# Nanobody mutations against a Methanosarcinaceae acetyltransferase

The target is ribosomal-protein-alanine acetyltransferase from Methanosarcinaceae.

Target sequence: MIRKAKFSDLKEILEIERMSFPNPWPEGIFYSFTGHPGFVVYQTEKNITGYLIIFVVNSYAHLANIAVHPHHRRQGIGSVLIRWSIEYAARRGLKAIFLEVRENSTQVQEFYRRYGFSVRGRIRNYYPDDNALVMERKVNNK

Starting nanobody, numbered sequentially: EVQLVESGGGVVQPGGSLRLSCVASRIPVDLVSMAWYRQTPGNQRDWLATIKIFGFTRYADSVKGRFTVSRDNAKNTVYLQMNSLRPEDTALYYCRDELFGYWGQGTLVTVSS

Here is the predicted structure of the unmutated complex.
């Protein structure tokens, strides 16, 4: 079940963040987004098992962070989260969703392609040990 | 429409310093990754430095320790502080919005005696 993140979720969110990324975002950033309509969690019973942060930049959405708890992968949580982000953008009349993904993570790239994302660009050394690809999904809400 | 306007280029002696500015319109510089590139005639644009959302920075080896990227969110401006300039740093310098791919028109830096 997807719902807005609240302050009591942050401990679990930060645990997932540290397990998922070598350079995790600082706690203060998650705190600053708490209550934002684009900061949501996926809750399985009593546990937070995934989250995302998406926000509006001009006429576009930036899906800036998304993660699924490593022990809960392959349960469709990522798919629910990405579909939610598409709905978020469509409800707001936005033109497209942009995101960054590791250049060397071909599996994650293929996941995004199944949801209509395609490569638009590349950012050198975006990650400590990798470049990023910039992927775009157009939002058909016309 | 997003616009990026670079300024601060000029002629400087080897060992000198310059600070370039990139004023952005219609895009918040703290909500996208912003980067600096440079180009010499007949060559591709070379990546120099990136400032990510929330302020994290990365540098190309060729400029690490000499160049510093920063920003002022209130002025919606990204800076490139260039120190210990060498003749090889002579180039047209561009800022770029790394998420949407918009470029500025560039500012010329010439390092010569």
């Amino acid at each position: 079940m997807i719902r807005k993140a609240k302050f009591s979720d942050l401990k679990e969110i930060l645990e997932i963040e540290r397990m998922s990324f070598p350079n995790p975002w600082p706690e203060g950033i998650f705190y600053s987004f708490t209550g934002h309509p684009g900061f949501v969690v996926y809750q399985t019973e009593k546990n937070i098992t995934g989250y995302l942060i998406i926000f509006v930049v001009n006429s576009y959405a930036h899906l800036a962070n998304i993660a699924v708890h490593p022990h809960h992968r392959r349960q469709g949580i990522g798919s629910v989260l990405i579909r939610w982000s598409i709905e978020y953008a469509a409800r707001r009349g936005l033109k497209a969703i942009f995101l960054e993904v590791r250049e060397n993570s071909t599996q994650v790239q293929e996941f995004y392609r199944r949801y209509g994302f395609s490569v638009r660009g590349r950012i050198r050394n975006y990650y400590p040990d990798d470049n990023a690809l910039v992927m775009e999904r157009k939002v058909n809400n016309k | 429409e997003v616009q990026l306007v670079e300024s601060g280029g000029g002629v400087v002696q080897p060992g000198g310093s310059l600070r370039l500015s990139c004023v952005a319109s219609r895009i918040p510089v703290d909500l996208v990754s912003m980067a600096w590139y440079r180009q010499t005639p007949g060559n591709q644009r070379d990546w120099l430095a990136t400032i990510k959302i929330f302020g994290f920075t990365r540098y190309a080896d060729s400029v690490k320790g000499r160049f510093t990227v920063s920003r002022d969110n209130a002025k919606n401006t990204v800076y490139l502080q260039m120190n210990s300039l060498r003749p090889e740093d002579t180039a047209l310098y561009y800022c770029r919005d790394e998420l949407f791919g918009y470029w500025g028109q560039g500012t010329l830096v010439t390092v010569s005696s």

All structures and binding effects below are computed estimates, not measurements.

## Step 1: L99Y

Predicted binding verdict for L99Y in the binder: worsened. In CDR3, L99 lies against target H62 and F98. Tyrosine keeps both, reaches target E100 and hydrogen-bonds to H62, but binder L31 loses its backbone hydrogen bond to that histidine. The larger ring may disturb this arrangement. The starting design remains the baseline.

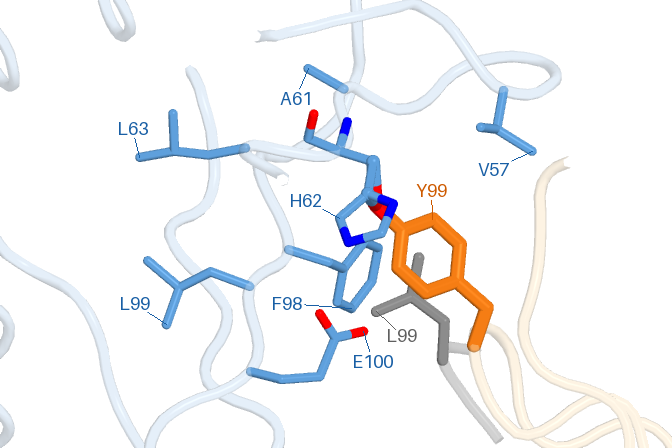
L99Y near target H62, F98 and E100, with the old side chain gray, the new one orange and target residues blue. In every panel, a dashed line is a polar contact in that particular model; only those that persist from model to model count as bonds in the text.

## Step 2: I53L and L99P

I53L with L99P seems to leave predicted affinity intact. CDR2 residue 53 trades target W25 and F55 for H62. Proline at 99 keeps target F98, leaves H62 and forms a backbone hydrogen bond to R120, while binder F100 loses target V57. Gains and losses may cancel, and neither mutation is kept.

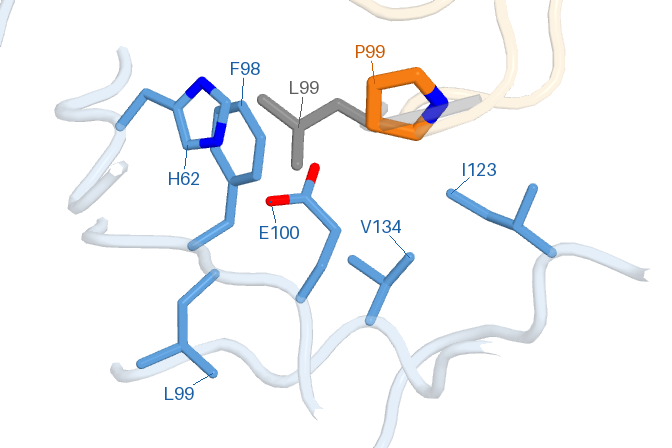
L99P near target H62, F98 and V134.

## Step 3: L31I and F100W

The L31I/F100W variant is predicted to bind far worse. In the baseline, CDR1 residue L31 touches target F55 and V57 and bonds to H62, while CDR3 residue F100 meets target V57, Y60 and F98. The variant cannot be placed reliably. Branching at 31 or bulk at 100 could be responsible, and both mutations are dropped.

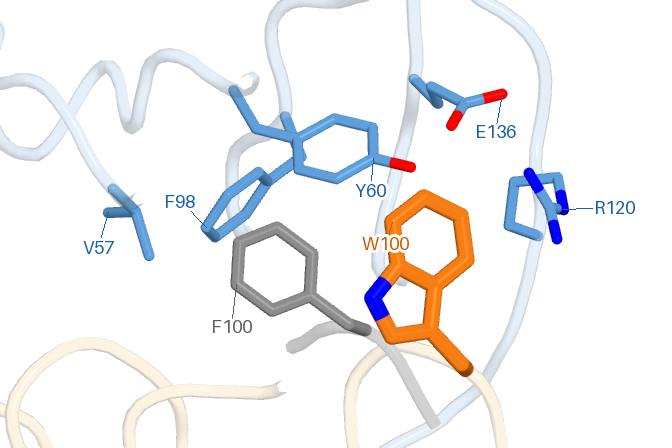
F100W near target V57, Y60 and F98.

## Step 4: P28D

For P28D, the predicted verdict is steady binding. This CDR1 proline only grazes target V57 and N58, and aspartate finds no lasting partner. The position appears peripheral, and the baseline stands.

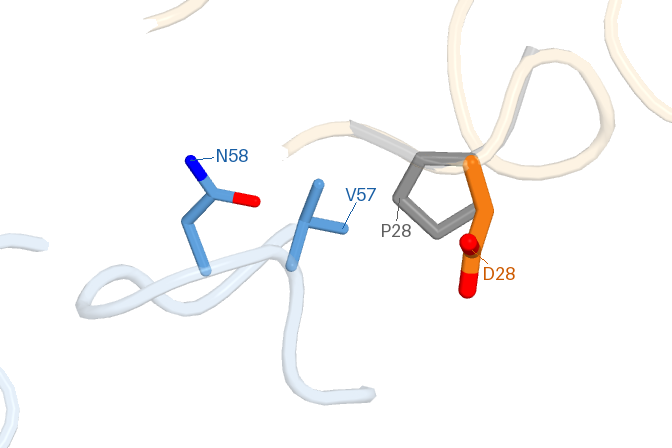
P28D beside target V57 and N58.

## Step 5: R58I and E98K

R58I with E98K seems to diminish predicted affinity sharply. In CDR2, R58 hydrogen-bonds to the backbone of target N125 and rests on P128; in CDR3, E98 touches target I123. Isoleucine removes a hydrogen-bonding side chain and lysine reverses a charge. No dependable complex emerges to separate these effects, and the pair is discarded.

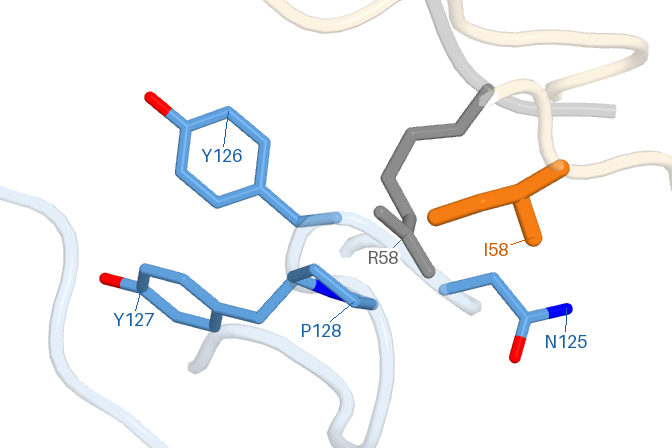
R58I beside the target loop from N125 to P128.

## Step 6: I53M

The I53M variant is predicted to bind better. Like isoleucine, methionine contacts target W25 and F55, and its flexible, unbranched chain may fit these rings more comfortably. Elsewhere, binder Y102 gains a hydrogen bond to target Y60, and binder F54 loses target F33. I53M enters the baseline.

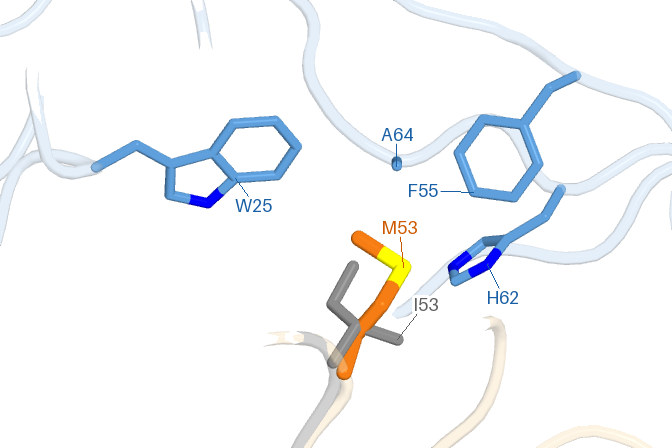
I53M near target W25, F55, H62 and A64.

## Step 7: I27K and S33M

With I27K and S33M, the predicted verdict is much weaker binding. Both CDR1 residues start with marginal contacts, I27 to target V57 and S33 to target Y126. K27 has no stable partner, whereas M33 reaches target E100 and Y126. Binder M53 adds target H62 and A64.

The backbone hydrogen bond to target N58 passes from binder R26 to D30, and binder L31 loses target F55 and V57. This apparent CDR1 shift may cost more than the new contacts return. Neither mutation is retained.

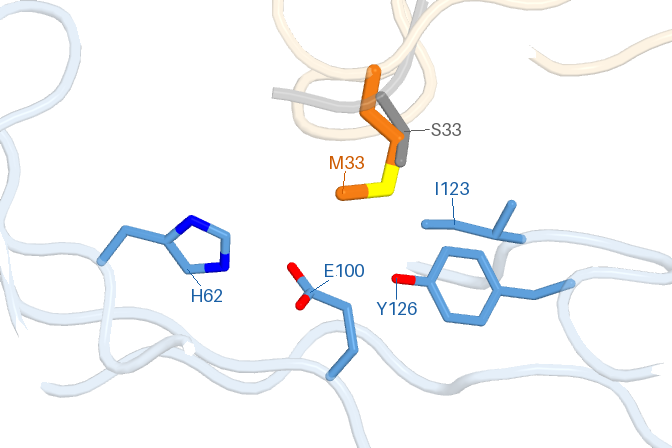
S33M near target E100 and Y126.

## Step 8: V32N

V32N seems to diminish predicted affinity. This CDR1 valine only brushes target V57, and asparagine makes no consistent contact. Yet binder R26 loses its bond to target N58, and binder L31 loses both target V57 and its bond to H62. Valine probably helps position the loop, and it stays.

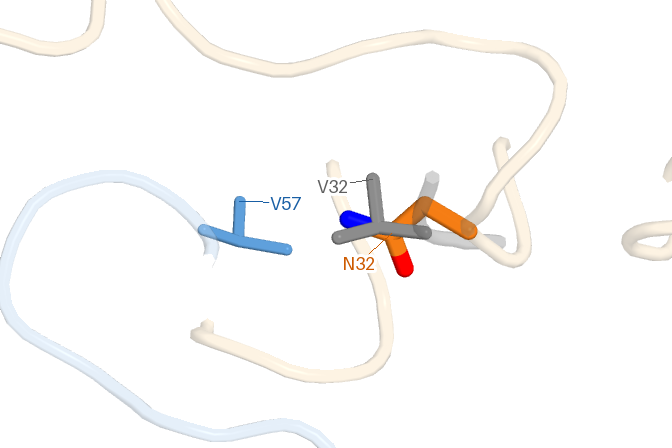
V32N beside target V57.

## Step 9: P28S and F100L

The P28S/F100L variant is predicted to bind better. Serine gives up proline's faint contact with target V57. Leucine at 100 keeps target Y60 and F98 but releases V57, which binder I27 and V32 now engage. Binder V2 gains target N58, while binder L99 and Y102 lose their contacts with target E100 and Y60, respectively.

A smaller residue at 100, a more flexible CDR1, or both may let that loop settle closer. Both mutations join the baseline.

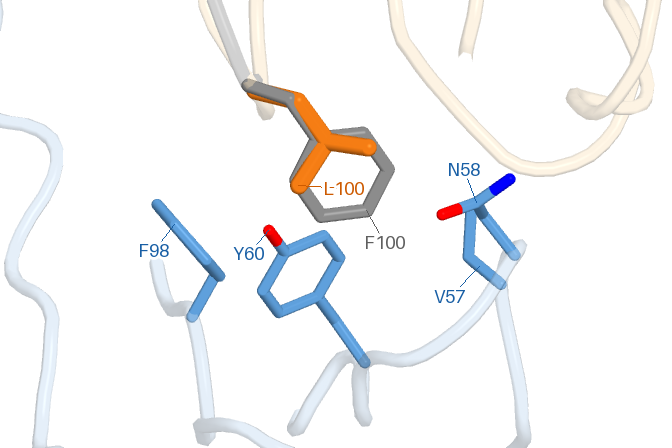
F100L near target V57, Y60 and F98.

## Step 10: S33E and E98W

The predicted verdict on S33E with E98W is a large loss of binding. Baseline S33 lightly touches target Y126, and E98 lies against target I123. The variant has no trustworthy bound structure. Glutamate at 33 might repel nearby target E100, or tryptophan might crowd I123. The baseline is unchanged.

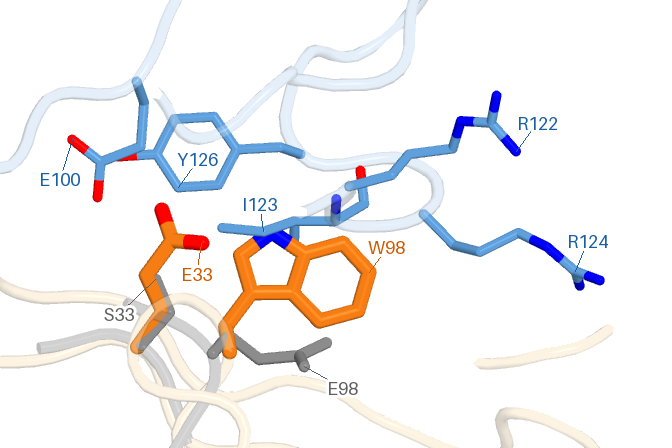
E98W and S33E, laid onto the earlier design's pose, near target E100, I123 and Y126.

## Step 11: F54L and F56E

F54L with F56E seems to enhance predicted affinity. In CDR2, F54 contacts target W25, I29 and, in this baseline, F33; leucine keeps W25 and I29. Residue 56 exchanges packing against target P26 for a hydrogen bond to N23. Binder M53 regains target W25, and binder R58 adds a hydrogen bond to the backbone of target Y126.

Leucine may suffice for the hydrophobic patch, while glutamate may suit its polar edge. Both are carried forward, with their separate contributions unresolved.

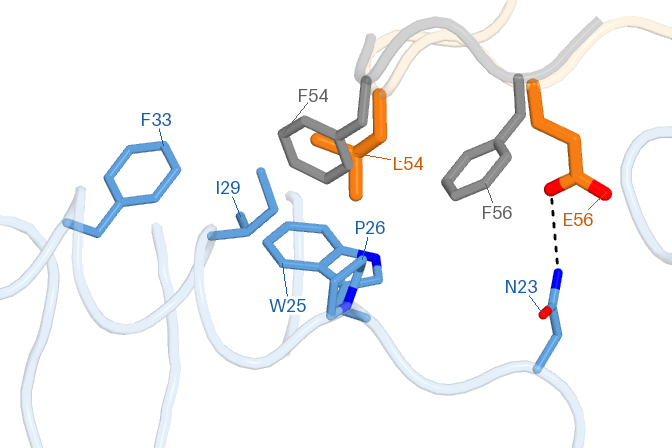
F54L and F56E near target N23, W25, P26, I29 and F33.

## Step 12: I27T and L31K

The I27T/L31K variant is predicted to bind about as well as the baseline. Threonine loosens the contact with target V57. Lysine preserves leucine's contacts with target F55 and V57, probably through its aliphatic stem, along with the backbone bond to H62. Binder L99 also picks up target E100. Neither mutation is adopted.

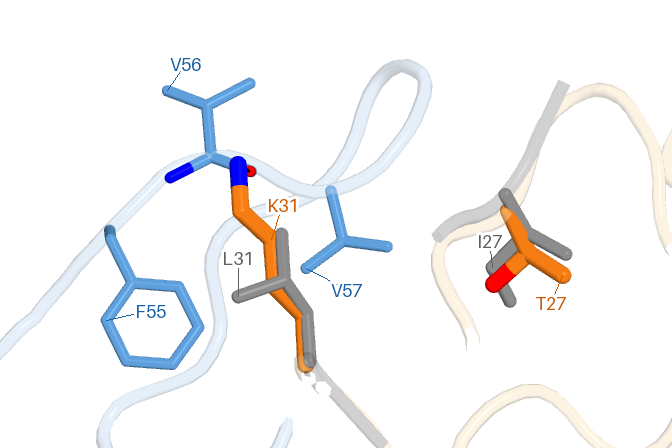
L31K and I27T near target F55, V56 and V57.

## Step 13: L31V and L100P

For L31V with L100P, the predicted verdict is far weaker binding. Valine still touches target F55 and V57 but lacks the backbone bond to H62. Proline keeps target F98 and loses Y60. Binder V2 leaves target N58, although binder R58 and L99 gain target P128 and V134, respectively. Either mutation could distort its loop, and both are rejected.

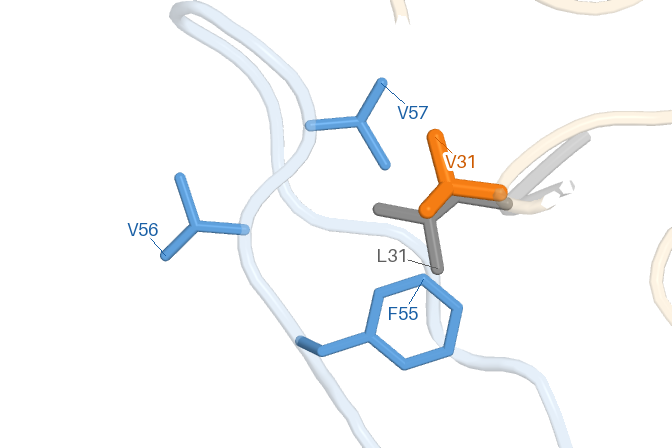
L31V near target F55, V56 and V57.

## Step 14: K52R and L99Y

K52R with L99Y seems to reduce predicted affinity greatly. In CDR2, K52 lies along target Y126 and hydrogen-bonds to its backbone, while L99 contacts target H62 and F98. The variant's placement is too uncertain to assign contacts. L99Y was unfavorable alone in step 1, so arginine's share is unknown. The baseline holds.

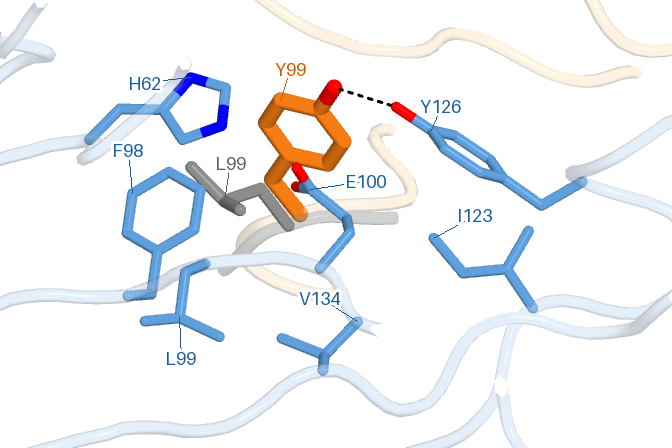
L99Y near target H62, F98, E100 and Y126.

## Step 15: Y59Q

The Y59Q variant is predicted to bind about the same. This CDR2 tyrosine only skims target N125, and glutamine has no persistent contact, so little seems at stake. The mutation is not kept.

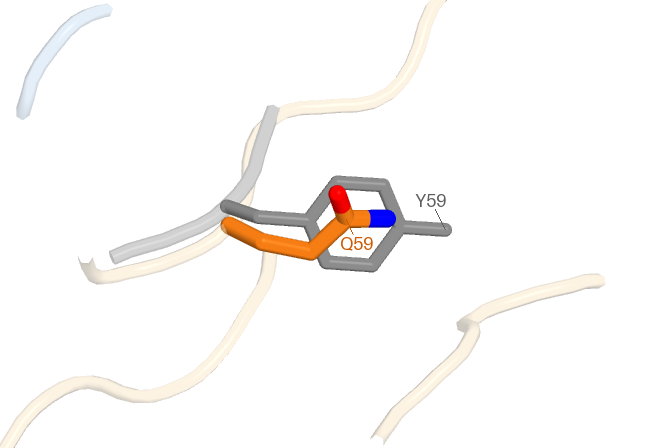
Y59Q, with no target residue close enough to be drawn.

## The design combining P28S, I53M, F54L, F56E and F100L

The best design is the baseline established in step 11. It has a confidently modelled interface and is predicted to bind far better than the starting nanobody.

Final sequence: EVQLVESGGGVVQPGGSLRLSCVASRISVDLVSMAWYRQTPGNQRDWLATIKMLGETRYADSVKGRFTVSRDNAKNTVYLQMNSLRPEDTALYYCRDELLGYWGQGTLVTVSS

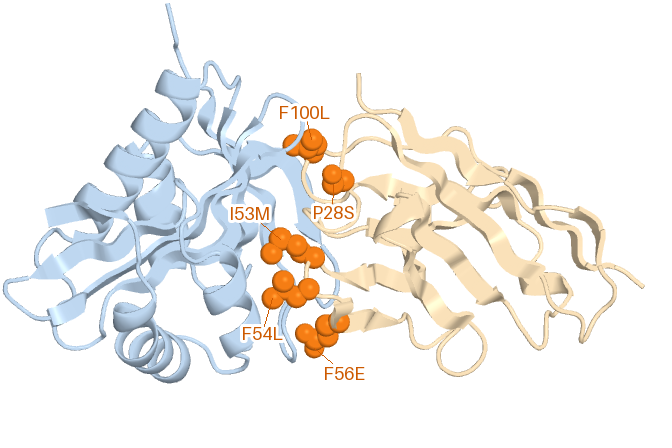
The final complex, with the target pale blue, the binder pale orange and side chains that differ from the start shown as orange spheres.

## What the predictions favor for this target

The predictions favor medium-sized aliphatic side chains against the target's aromatic surface: binder M53 on W25, F55 and A64, L54 on W25 and I29, L99 on H62 and F98, and L100 on Y60 and F98. Of the adopted mutations, only I53M shows its benefit in isolation.

In CDR1, they favor I27 and L31 against target V57, supported by binder V32, with backbone hydrogen bonds from binder R26 to target N58 and from L31 to H62. Every variant seen to lose either bond fares worse. Position 31 appears to accept leucine or the long stem of lysine.

Along the target's loops, they favor polar side chains: binder K52 and R58 bonding to the backbone at N125 and Y126, and E56 bonding to N23. Binder E98 on target I123 and framework W47 on target R124 and N125 complete this side. Binder positions 28 and 59 appear tolerant.

The predictions argue against tyrosine at binder position 99 and asparagine at 32. More tentatively, since these were tested only in pairs, they disfavor β-branched residues at 31, larger residues at 33, tryptophan or proline at 100, and replacing R58 or E98.